Researcher: The target is a TPM domain-containing protein from Vitreoscilla, and the sequence in hand may be only one domain of it. Target sequence: MHTTNRFQRLWRHATASHKKWQQQFPKSLLTRIETLIAASEPKHLGQIRVVIENNMPLSDVWANVSPRERAWQCFGELGVWDTEYNTGVLLYIGWSDRALEIVADRGIARQVDEQVWQKICQQLSQAFVAQQFETGTETALQQLTDVLQAHIPRDGSHIADNELSDEVVVR
The binder is a nanobody, a single antibody domain that binds mainly through its three CDR loops. Starting design: DVQLVESGGGVVQPGGSLRLSCVASGYTSRIIAMGWYRQAPGKEREKVAHISRSGSQRYADSAKGRFTISRDESKNTVYLQMNSLRPEDTAAYYCRAFIMEELDDYWGQGTLVTVSS

Folding the sequences together gives this model.
């Protein structure tokens, strides 16, 4: 949830506990996410990246960078746009803002309405409120896979290497 | 929208250097990355180098160690420093910009680089 007070948001980001955050996203969950991404990508032309961020840089918080803007910054920084068919997609989890964003490159966005991503993020948010971080994240990745498979399926004539790392970016 | 203008191309001997510039104008606040592509006669356009707004750089294998991409945020300009040029680097070089939440490709008109002995 986005705050309405810049000072409250800055305080939340500045005082975010890495220990509490890491308890919800342990190494075992991160490894599971990477496995699901690897299992997903043969089914479609999409390249999935996941970013889980405890807090964004404080200068960006002060500049009032929104979680969606932050997701696009990560998209650019990680080269998610750098794929043969413009089919990169990023799931951004902003812990301190309680924010979830999916941002997709042009090869996907031309075929998938933004409301589809918003629905996935809303359901993931509900799972997080219910403290179902592992199950919620796994379900969101499956839903993302289903959308990609429906719109940009991999046919048998494409033998493309994995163009992006499957590694979850944790910050 | 965004307009991109390349400059700095020319004719150079093998082993020489050139610095390409790409100036972005218009609605540039939403650019998340810019990069360079090239197209040699009769070939497909290929990636050369890219730089994000935060300064993260990526290079094609053919460019690593010889080319350096950089940016000057105050001038909305991206540079490609090309060293140790080879005849196979001869191509039209194009600047590209990625805009957040926008589906259109933004390309410059290109600048020609010829490396001849």
Residues are counted straight along each chain, not by an antibody scheme. Where does the nanobody sit?

Modeller: On a patch that mixes aromatic and charged residues. The target offers W72, F75 and W81 as greasy surface, E77 and D82 as acids, and R106 and R110 as bases, with G76, L78 and G79 in between. In the starting design, the binder's I32 in CDR1 rests on the target's W72 and F75. In CDR2, S56 touches E77 and R58 pairs with D82. In CDR3, F98 covers W81, D105 and R106, E101 pairs with R68, and the binder's D105 pairs with R106. These structures, and every verdict that follows, are computed rather than measured, so whether any design really binds is unknown.

Researcher: The first step joins a CDR1 mutation to a CDR3 one, A33→M/E101→Y. Would this variant be preferred over the parent for engaging the target?

Modeller: No, the parent is predicted to bind better, so it stays. In the parent, A33 touches the target's W81, while E101 forms a salt bridge with R68 and both hydrogen-bonds to and touches W72. The variant's modelled pose is too uncertain to assign new contacts. Y101 carries no negative charge to offer R68, which may contribute, but the two mutations can't be separated here.

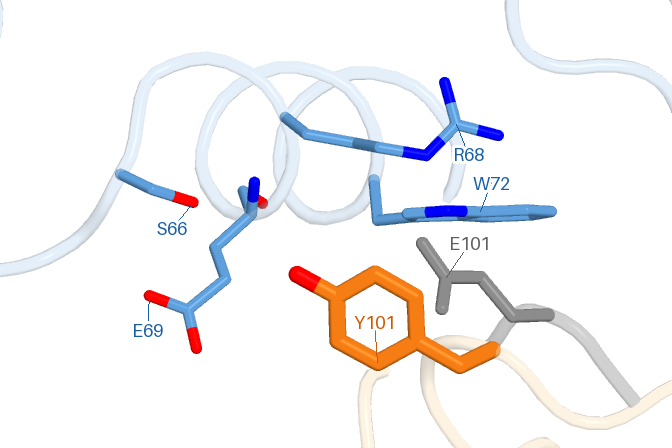
E101→Y in close-up, old side chain gray, new one orange, and the target's S66, R68, E69 and W72 in blue. Throughout, dashed lines are the polar contacts of just the one model drawn; the text counts only contacts that most of the models share.

Researcher: Next is CDR2, with S56→R alone. How would you describe its impact on binding?

Modeller: Strongly negative, most likely, going by the prediction. The parent is kept. S56 is a small residue touching the target's E77, and R56 gives no pose reliable enough to read. Opposite charges might seem to suit E77, so charge doesn't explain the result. The much greater size of arginine is a possible reason.

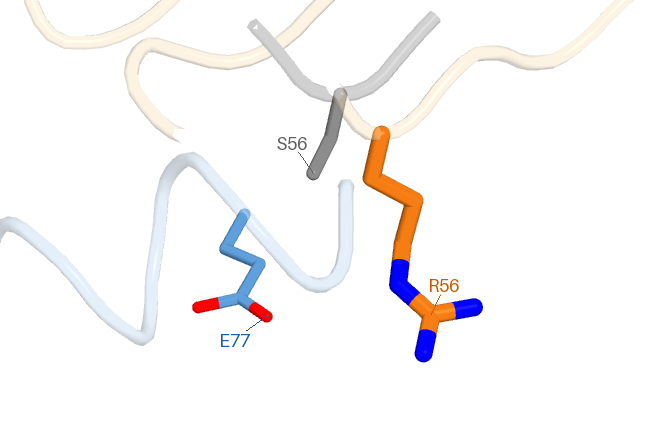
S56→R in close-up, with the target's E77.

Researcher: Now two CDR3 mutations together, F98→Y/L103→A. Would this variant hurt the binder's grip on the target?

Modeller: No, binding is predicted to hold about steady, and the parent remains as it was. Y98 still touches the target's W81 and D105, loses R106, and gains F75 plus a hydrogen bond to D105. L103 had rested on A109 and R110, with its backbone hydrogen-bonded to R110. A103 touches only R106. Elsewhere, S54 now reaches E77 and M100 reaches E69. Perhaps the tyrosine's polar gain offsets the smaller side chain at 103.

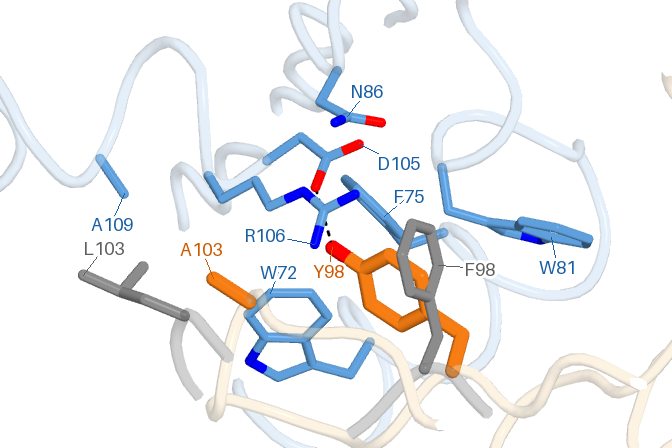
F98→Y and L103→A in close-up, with the target's W72, F75, W81, N86, D105, R106 and A109.

Researcher: The next step pairs I32→R in CDR1 with L103→F in CDR3. Is binding lost?

Modeller: Yes, predicted binding declines sharply, and neither mutation is carried forward. In the parent, I32 lies against the target's W72 and F75, and L103 against A109 and R110. The variant has no dependable pose, so its contacts can't be described. Both new side chains are bulkier than the old ones, so crowding is a fair inference, though not one that can be pinned on either position.

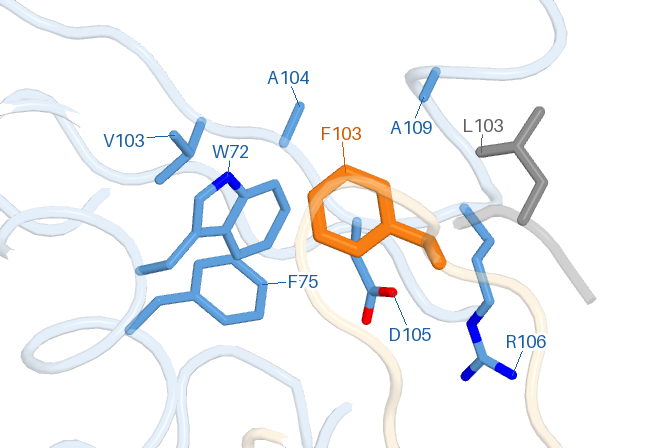
L103→F laid onto the earlier design's pose, with the target's W72, F75, V103, A104, D105, R106 and A109.

Researcher: F98→Y comes back, this time joined to S54→T in CDR2. Should S54→T/F98→Y be considered a gain-of-binding variant?

Modeller: Yes, it is predicted to gain binding, and both mutations enter the new parent. S54 made only marginal contact with the target's E77, whereas T54 hydrogen-bonds to it. Y98 keeps F98's contacts with W81, D105 and R106, and adds F75 and a hydrogen bond to D105. The added polar contacts are a plausible reason, but the gain belongs to the pair.

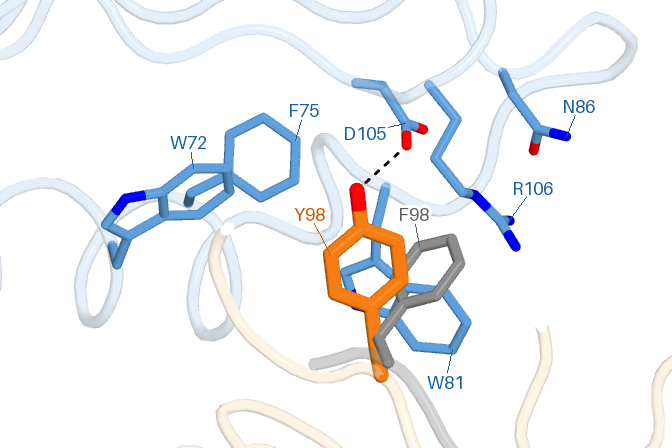
F98→Y in close-up, with the target's W72, F75, W81, N86, D105 and R106.

Researcher: From that parent, T54→L/M100→L puts a leucine in CDR2 and another in CDR3. Would it be preferred over the parent?

Modeller: No, the parent is predicted to bind far better, and it stays. T54 holds its hydrogen bond to the target's E77, and M100 touches W72. The variant's pose is too unsure to show what replaces them. Leucine has no polar group to hydrogen-bond with E77, which may matter, but M100→L changes at the same time and its share is unknown.

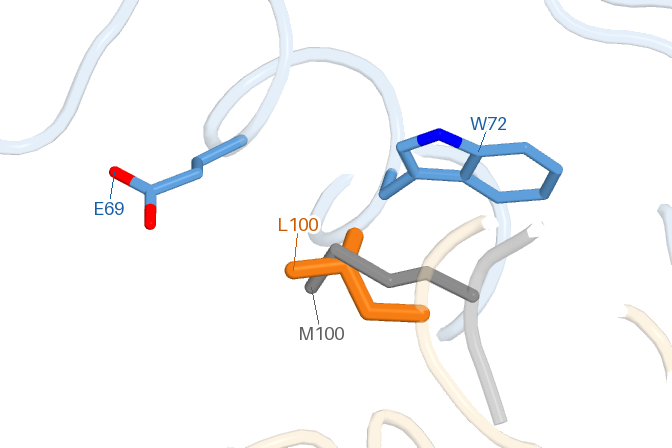
M100→L in close-up, with the target's E69 and W72.

Researcher: I32→W now stands alone in CDR1. How would you describe its impact?

Modeller: Strongly negative, most likely, on the prediction, so I32 is retained. In this parent I32 touches the target's W72, and W32 yields no trustworthy pose. Tryptophan is greasy too, so losing hydrophobic character can't be the problem. Its size may be, which would also fit the earlier failure that included R32.

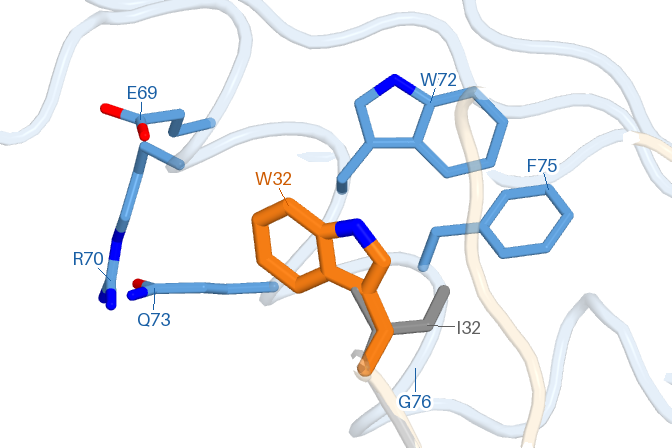
I32→W laid onto the earlier design's pose, with the target's E69, R70, W72, Q73, F75 and G76.

Researcher: Two neighbours in CDR3 change next, M100→I/E101→M. Would this variant hurt the binder's grip?

Modeller: Yes, it is predicted to weaken binding, and the parent is unchanged. I100 keeps M100's contact with the target's W72. M101 has no lasting contact, so the salt bridge with R68 and the hydrogen bond to W72 both go. A new hydrogen bond from the binder's Y37 to D82 doesn't appear to make up for that. Losing the negative charge opposite R68 is the likelier reason, though the mutations are tested together.

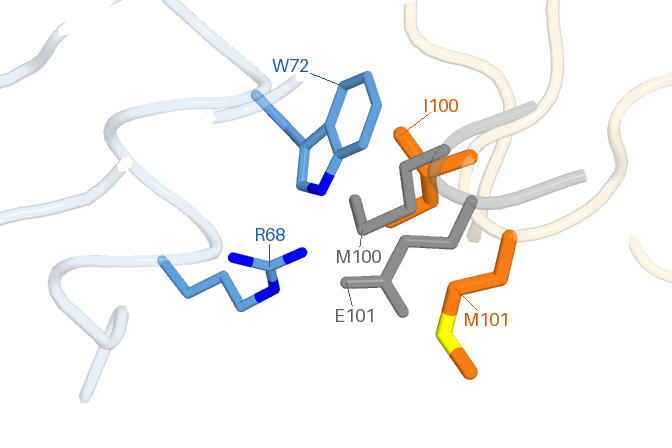
M100→I and E101→M in close-up, with the target's R68 and W72.

Researcher: What about R58→N/M100→K, one mutation in CDR2 and one in CDR3? Is binding lost?

Modeller: No, it is predicted to be preserved at about the parent's level, so the parent stays. R58's side chain hydrogen-bonds to the backbone of the target's L78 and touches G79, while N58 holds nothing steadily. K100 keeps W72 and adds a salt bridge with E69. S52 gains contact with G76, and K47 loses D82. The new charge pair may balance what R58 gave up.

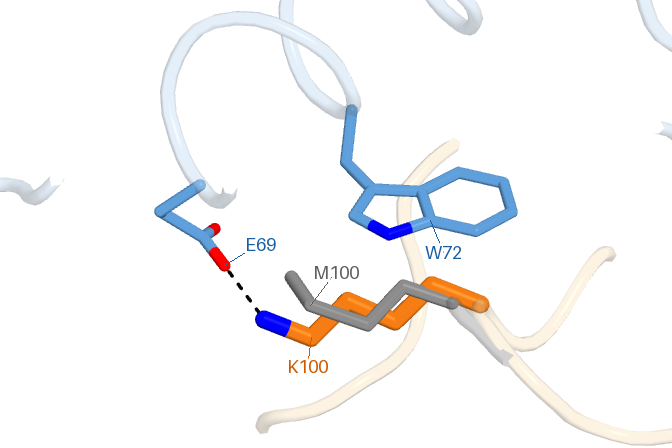
M100→K in close-up, with the target's E69 and W72.

Researcher: The next step is Y98→W/D105→E, both in CDR3. Should it be considered a gain-of-binding variant?

Modeller: No, it is predicted to lose binding, and neither mutation is kept. Y98 spans the target's F75, W81, D105 and R106 and hydrogen-bonds to D105, but W98 keeps only W81. The binder's D105 forms a salt bridge with R106, while E105 has only faint contact with R106 and N86. Both new side chains are larger, which may disturb the fit, and the shares can't be divided.

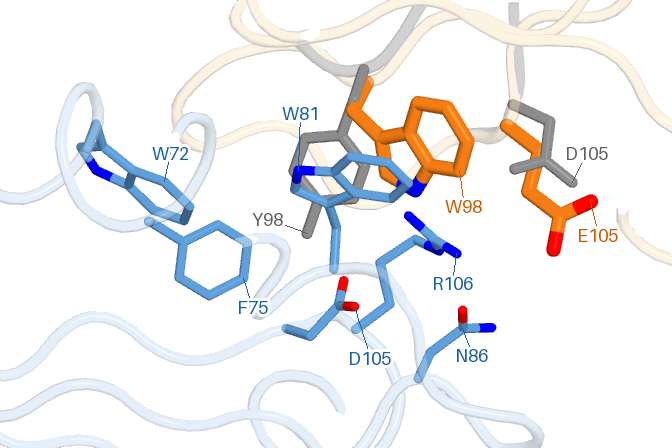
Y98→W and D105→E in close-up, with the target's W72, F75, W81, N86, D105 and R106.

Researcher: E101→L is tried by itself. Would it be preferred over the parent?

Modeller: No, the parent is predicted to bind better, and E101 stays. L101 still touches the target's W72 but loses the hydrogen bond there and the salt bridge with R68. M100 picks up E69, while R58 lets go of G79. With 101 the only position changed, the missing negative charge is a reasonable explanation.

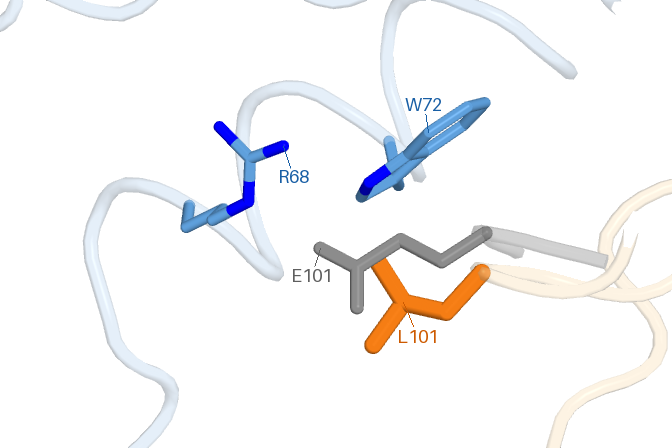
E101→L in close-up, with the target's R68 and W72.

Researcher: R58→A/D105→N trims a charge from CDR2 and another from CDR3. What is its impact?

Modeller: Strongly negative, most likely, as predicted, and the parent holds. R58 had its hydrogen bond to the backbone of the target's L78, and the binder's D105 its salt bridge with R106. No firm pose emerges for the variant. Neutral N105 can't pair with R106 by charge, which may count heavily, but the effect of A58 isn't isolated.

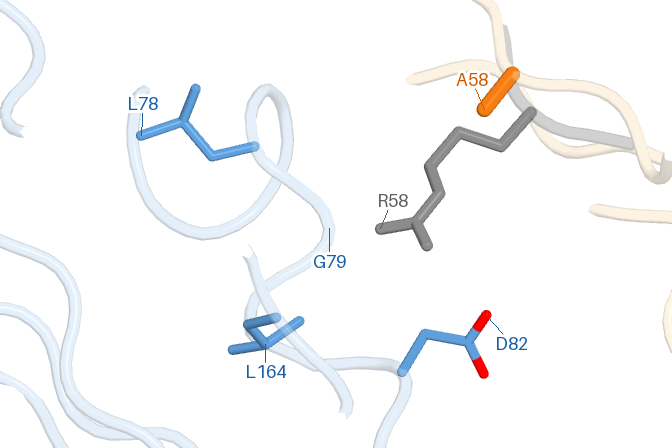
R58→A in close-up, with the target's L78, G79, D82 and L164.

Researcher: Two phenylalanines follow in CDR3, R96→F/Y98→F. Would they hurt the binder's grip?

Modeller: No, binding is predicted to hold about steady, and the parent is retained. R96 sits near the target's R106, a like charge, whereas F96 rests on W81. F98 covers W72, F75, W81, D105 and R106 but gives up tyrosine's hydrogen bond to D105. Relief from the like charge may offset that loss.

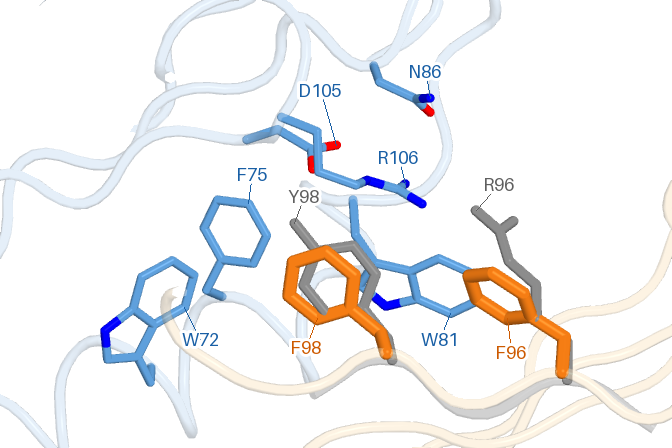
R96→F and Y98→F in close-up, with the target's W72, F75, W81, N86, D105 and R106.

Researcher: I99→D changes a CDR3 residue that has no steady contact with the target. Is binding lost?

Modeller: No, it's gained, and by a large predicted margin, so D99 joins the parent. D99 doesn't touch the target steadily either. Around it, Y37 hydrogen-bonds to the target's D82, R96 forms a salt bridge with D82, and L103 reaches W72. Against that, R58 loses G79, and E101 loses both its salt bridge with R68 and its hydrogen bond to W72. The contacts don't explain the size of the gain.

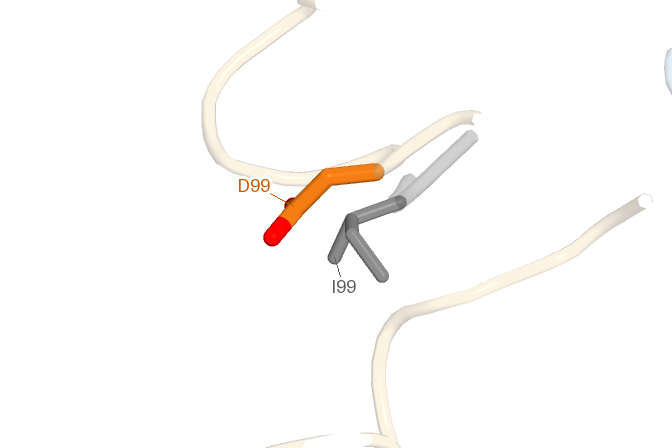
I99→D in close-up, with no target residue close enough to be drawn.

Researcher: M100→K returns, now with S56→V in CDR2. Should S56→V/M100→K be considered a gain-of-binding variant?

Modeller: Yes, it is predicted to gain binding, and both mutations are carried forward. V56 keeps S56's contact with the target's E77. K100 keeps W72 and adds a salt bridge with E69. That opposite-charge pair is the clearest contact gained, so it may be the reason, though V56 could contribute too.

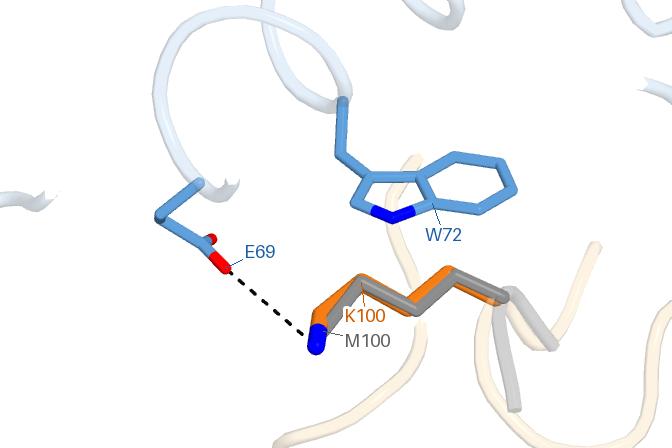
M100→K in close-up, with the target's E69 and W72.

Researcher: R30→G in CDR1 goes with S52→A in CDR2. Would this variant be preferred over the parent?

Modeller: Yes, it is predicted to bind better, and both mutations become part of the parent. Residue 30 has no steady target contact before or after, and A52 still touches E77 as S52 did. The changes lie elsewhere. A33 reaches the target's G76, Y37 touches D82, and H50's side chain hydrogen-bonds to the backbone of G76. H50 loses its contact with D82, R58 loses L78, and the binder's D104 loses its salt bridge with R110. Nothing at the two mutated positions accounts for the gain.

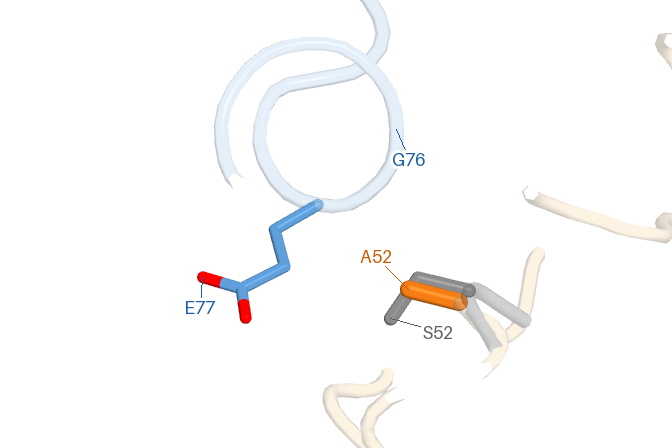
S52→A in close-up, with the target's G76 and E77.

Researcher: And H50→F, also in CDR2. How would you describe its impact?

Modeller: Negligible, most likely, on the prediction, so the parent keeps H50. The histidine side chain hydrogen-bonds to the backbone of the target's G76 and E77 and rests on W81. F50 gives up those hydrogen bonds but touches E77, G79 and W81, while A33 loses G76. Greasy contact may be standing in for polar contact.

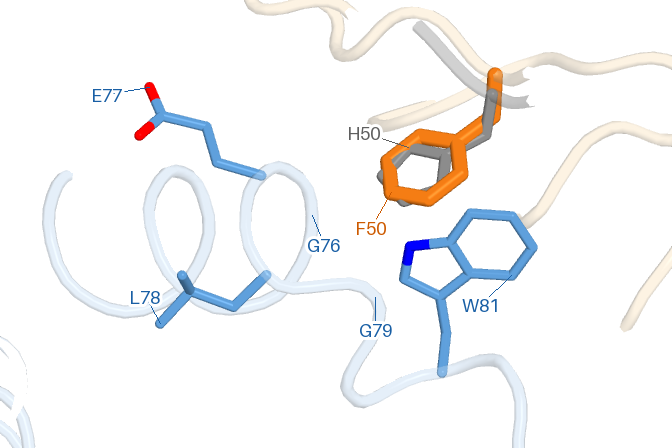
H50→F in close-up, with the target's G76, E77, L78, G79 and W81.

Researcher: Which design ends up as the overall best, then?

Modeller: The parent from the R30→G/S52→A step, which also carries S54→T, S56→V, F98→Y, I99→D and M100→K. It is predicted to be far better than the starting design, and its modelled interface is a confident one. Final design: DVQLVESGGGVVQPGGSLRLSCVASGYTSGIIAMGWYRQAPGKEREKVAHIARTGVQRYADSAKGRFTISRDESKNTVYLQMNSLRPEDTAAYYCRAYDKEELDDYWGQGTLVTVSS

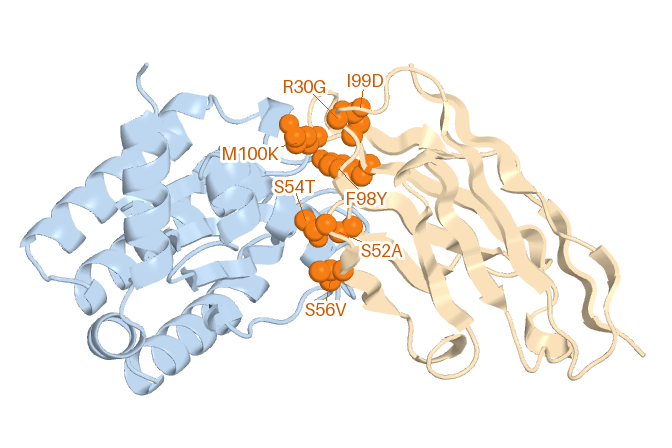
The whole final complex, target pale blue and binder pale orange, with the side chains that differ from the start as orange spheres.

Researcher: What does this target want from a binder?

Modeller: The predictions favor a compact, mostly small-residue surface from CDR1 and CDR2, and a CDR3 that combines an aromatic with well-placed charges. At 32, a mid-sized greasy residue such as isoleucine suits the target's W72. Tryptophan there is predicted to be very costly, and arginine fares no better in its pairing. Along CDR2, small side chains at 52 and 56 lie against E77, threonine at 54 adds a hydrogen bond to it, and arginine at 56 is best avoided. At 50, histidine and phenylalanine look interchangeable.

In CDR3, position 98 wants a phenylalanine or tyrosine over F75 and W81. Tryptophan looks poorer, though it was only tried alongside D105→E. Aspartate at 105 pairs with the target's R106, and both steps that replace it do worse, each with a second mutation present. Lysine at 100 appears in one neutral pair and one improved pair. It rests on W72, but its salt bridge with E69 is absent from the final model, so that pairing is less certain.

Glutamate at 101 is worth keeping, since every replacement is predicted to be worse, including leucine on its own. Yet its contacts with R68 and W72 fade once D99 arrives, so its role in the final design is unclear. D99 itself teaches caution: the largest gain from a single mutation comes from a residue that never steadily touches the target.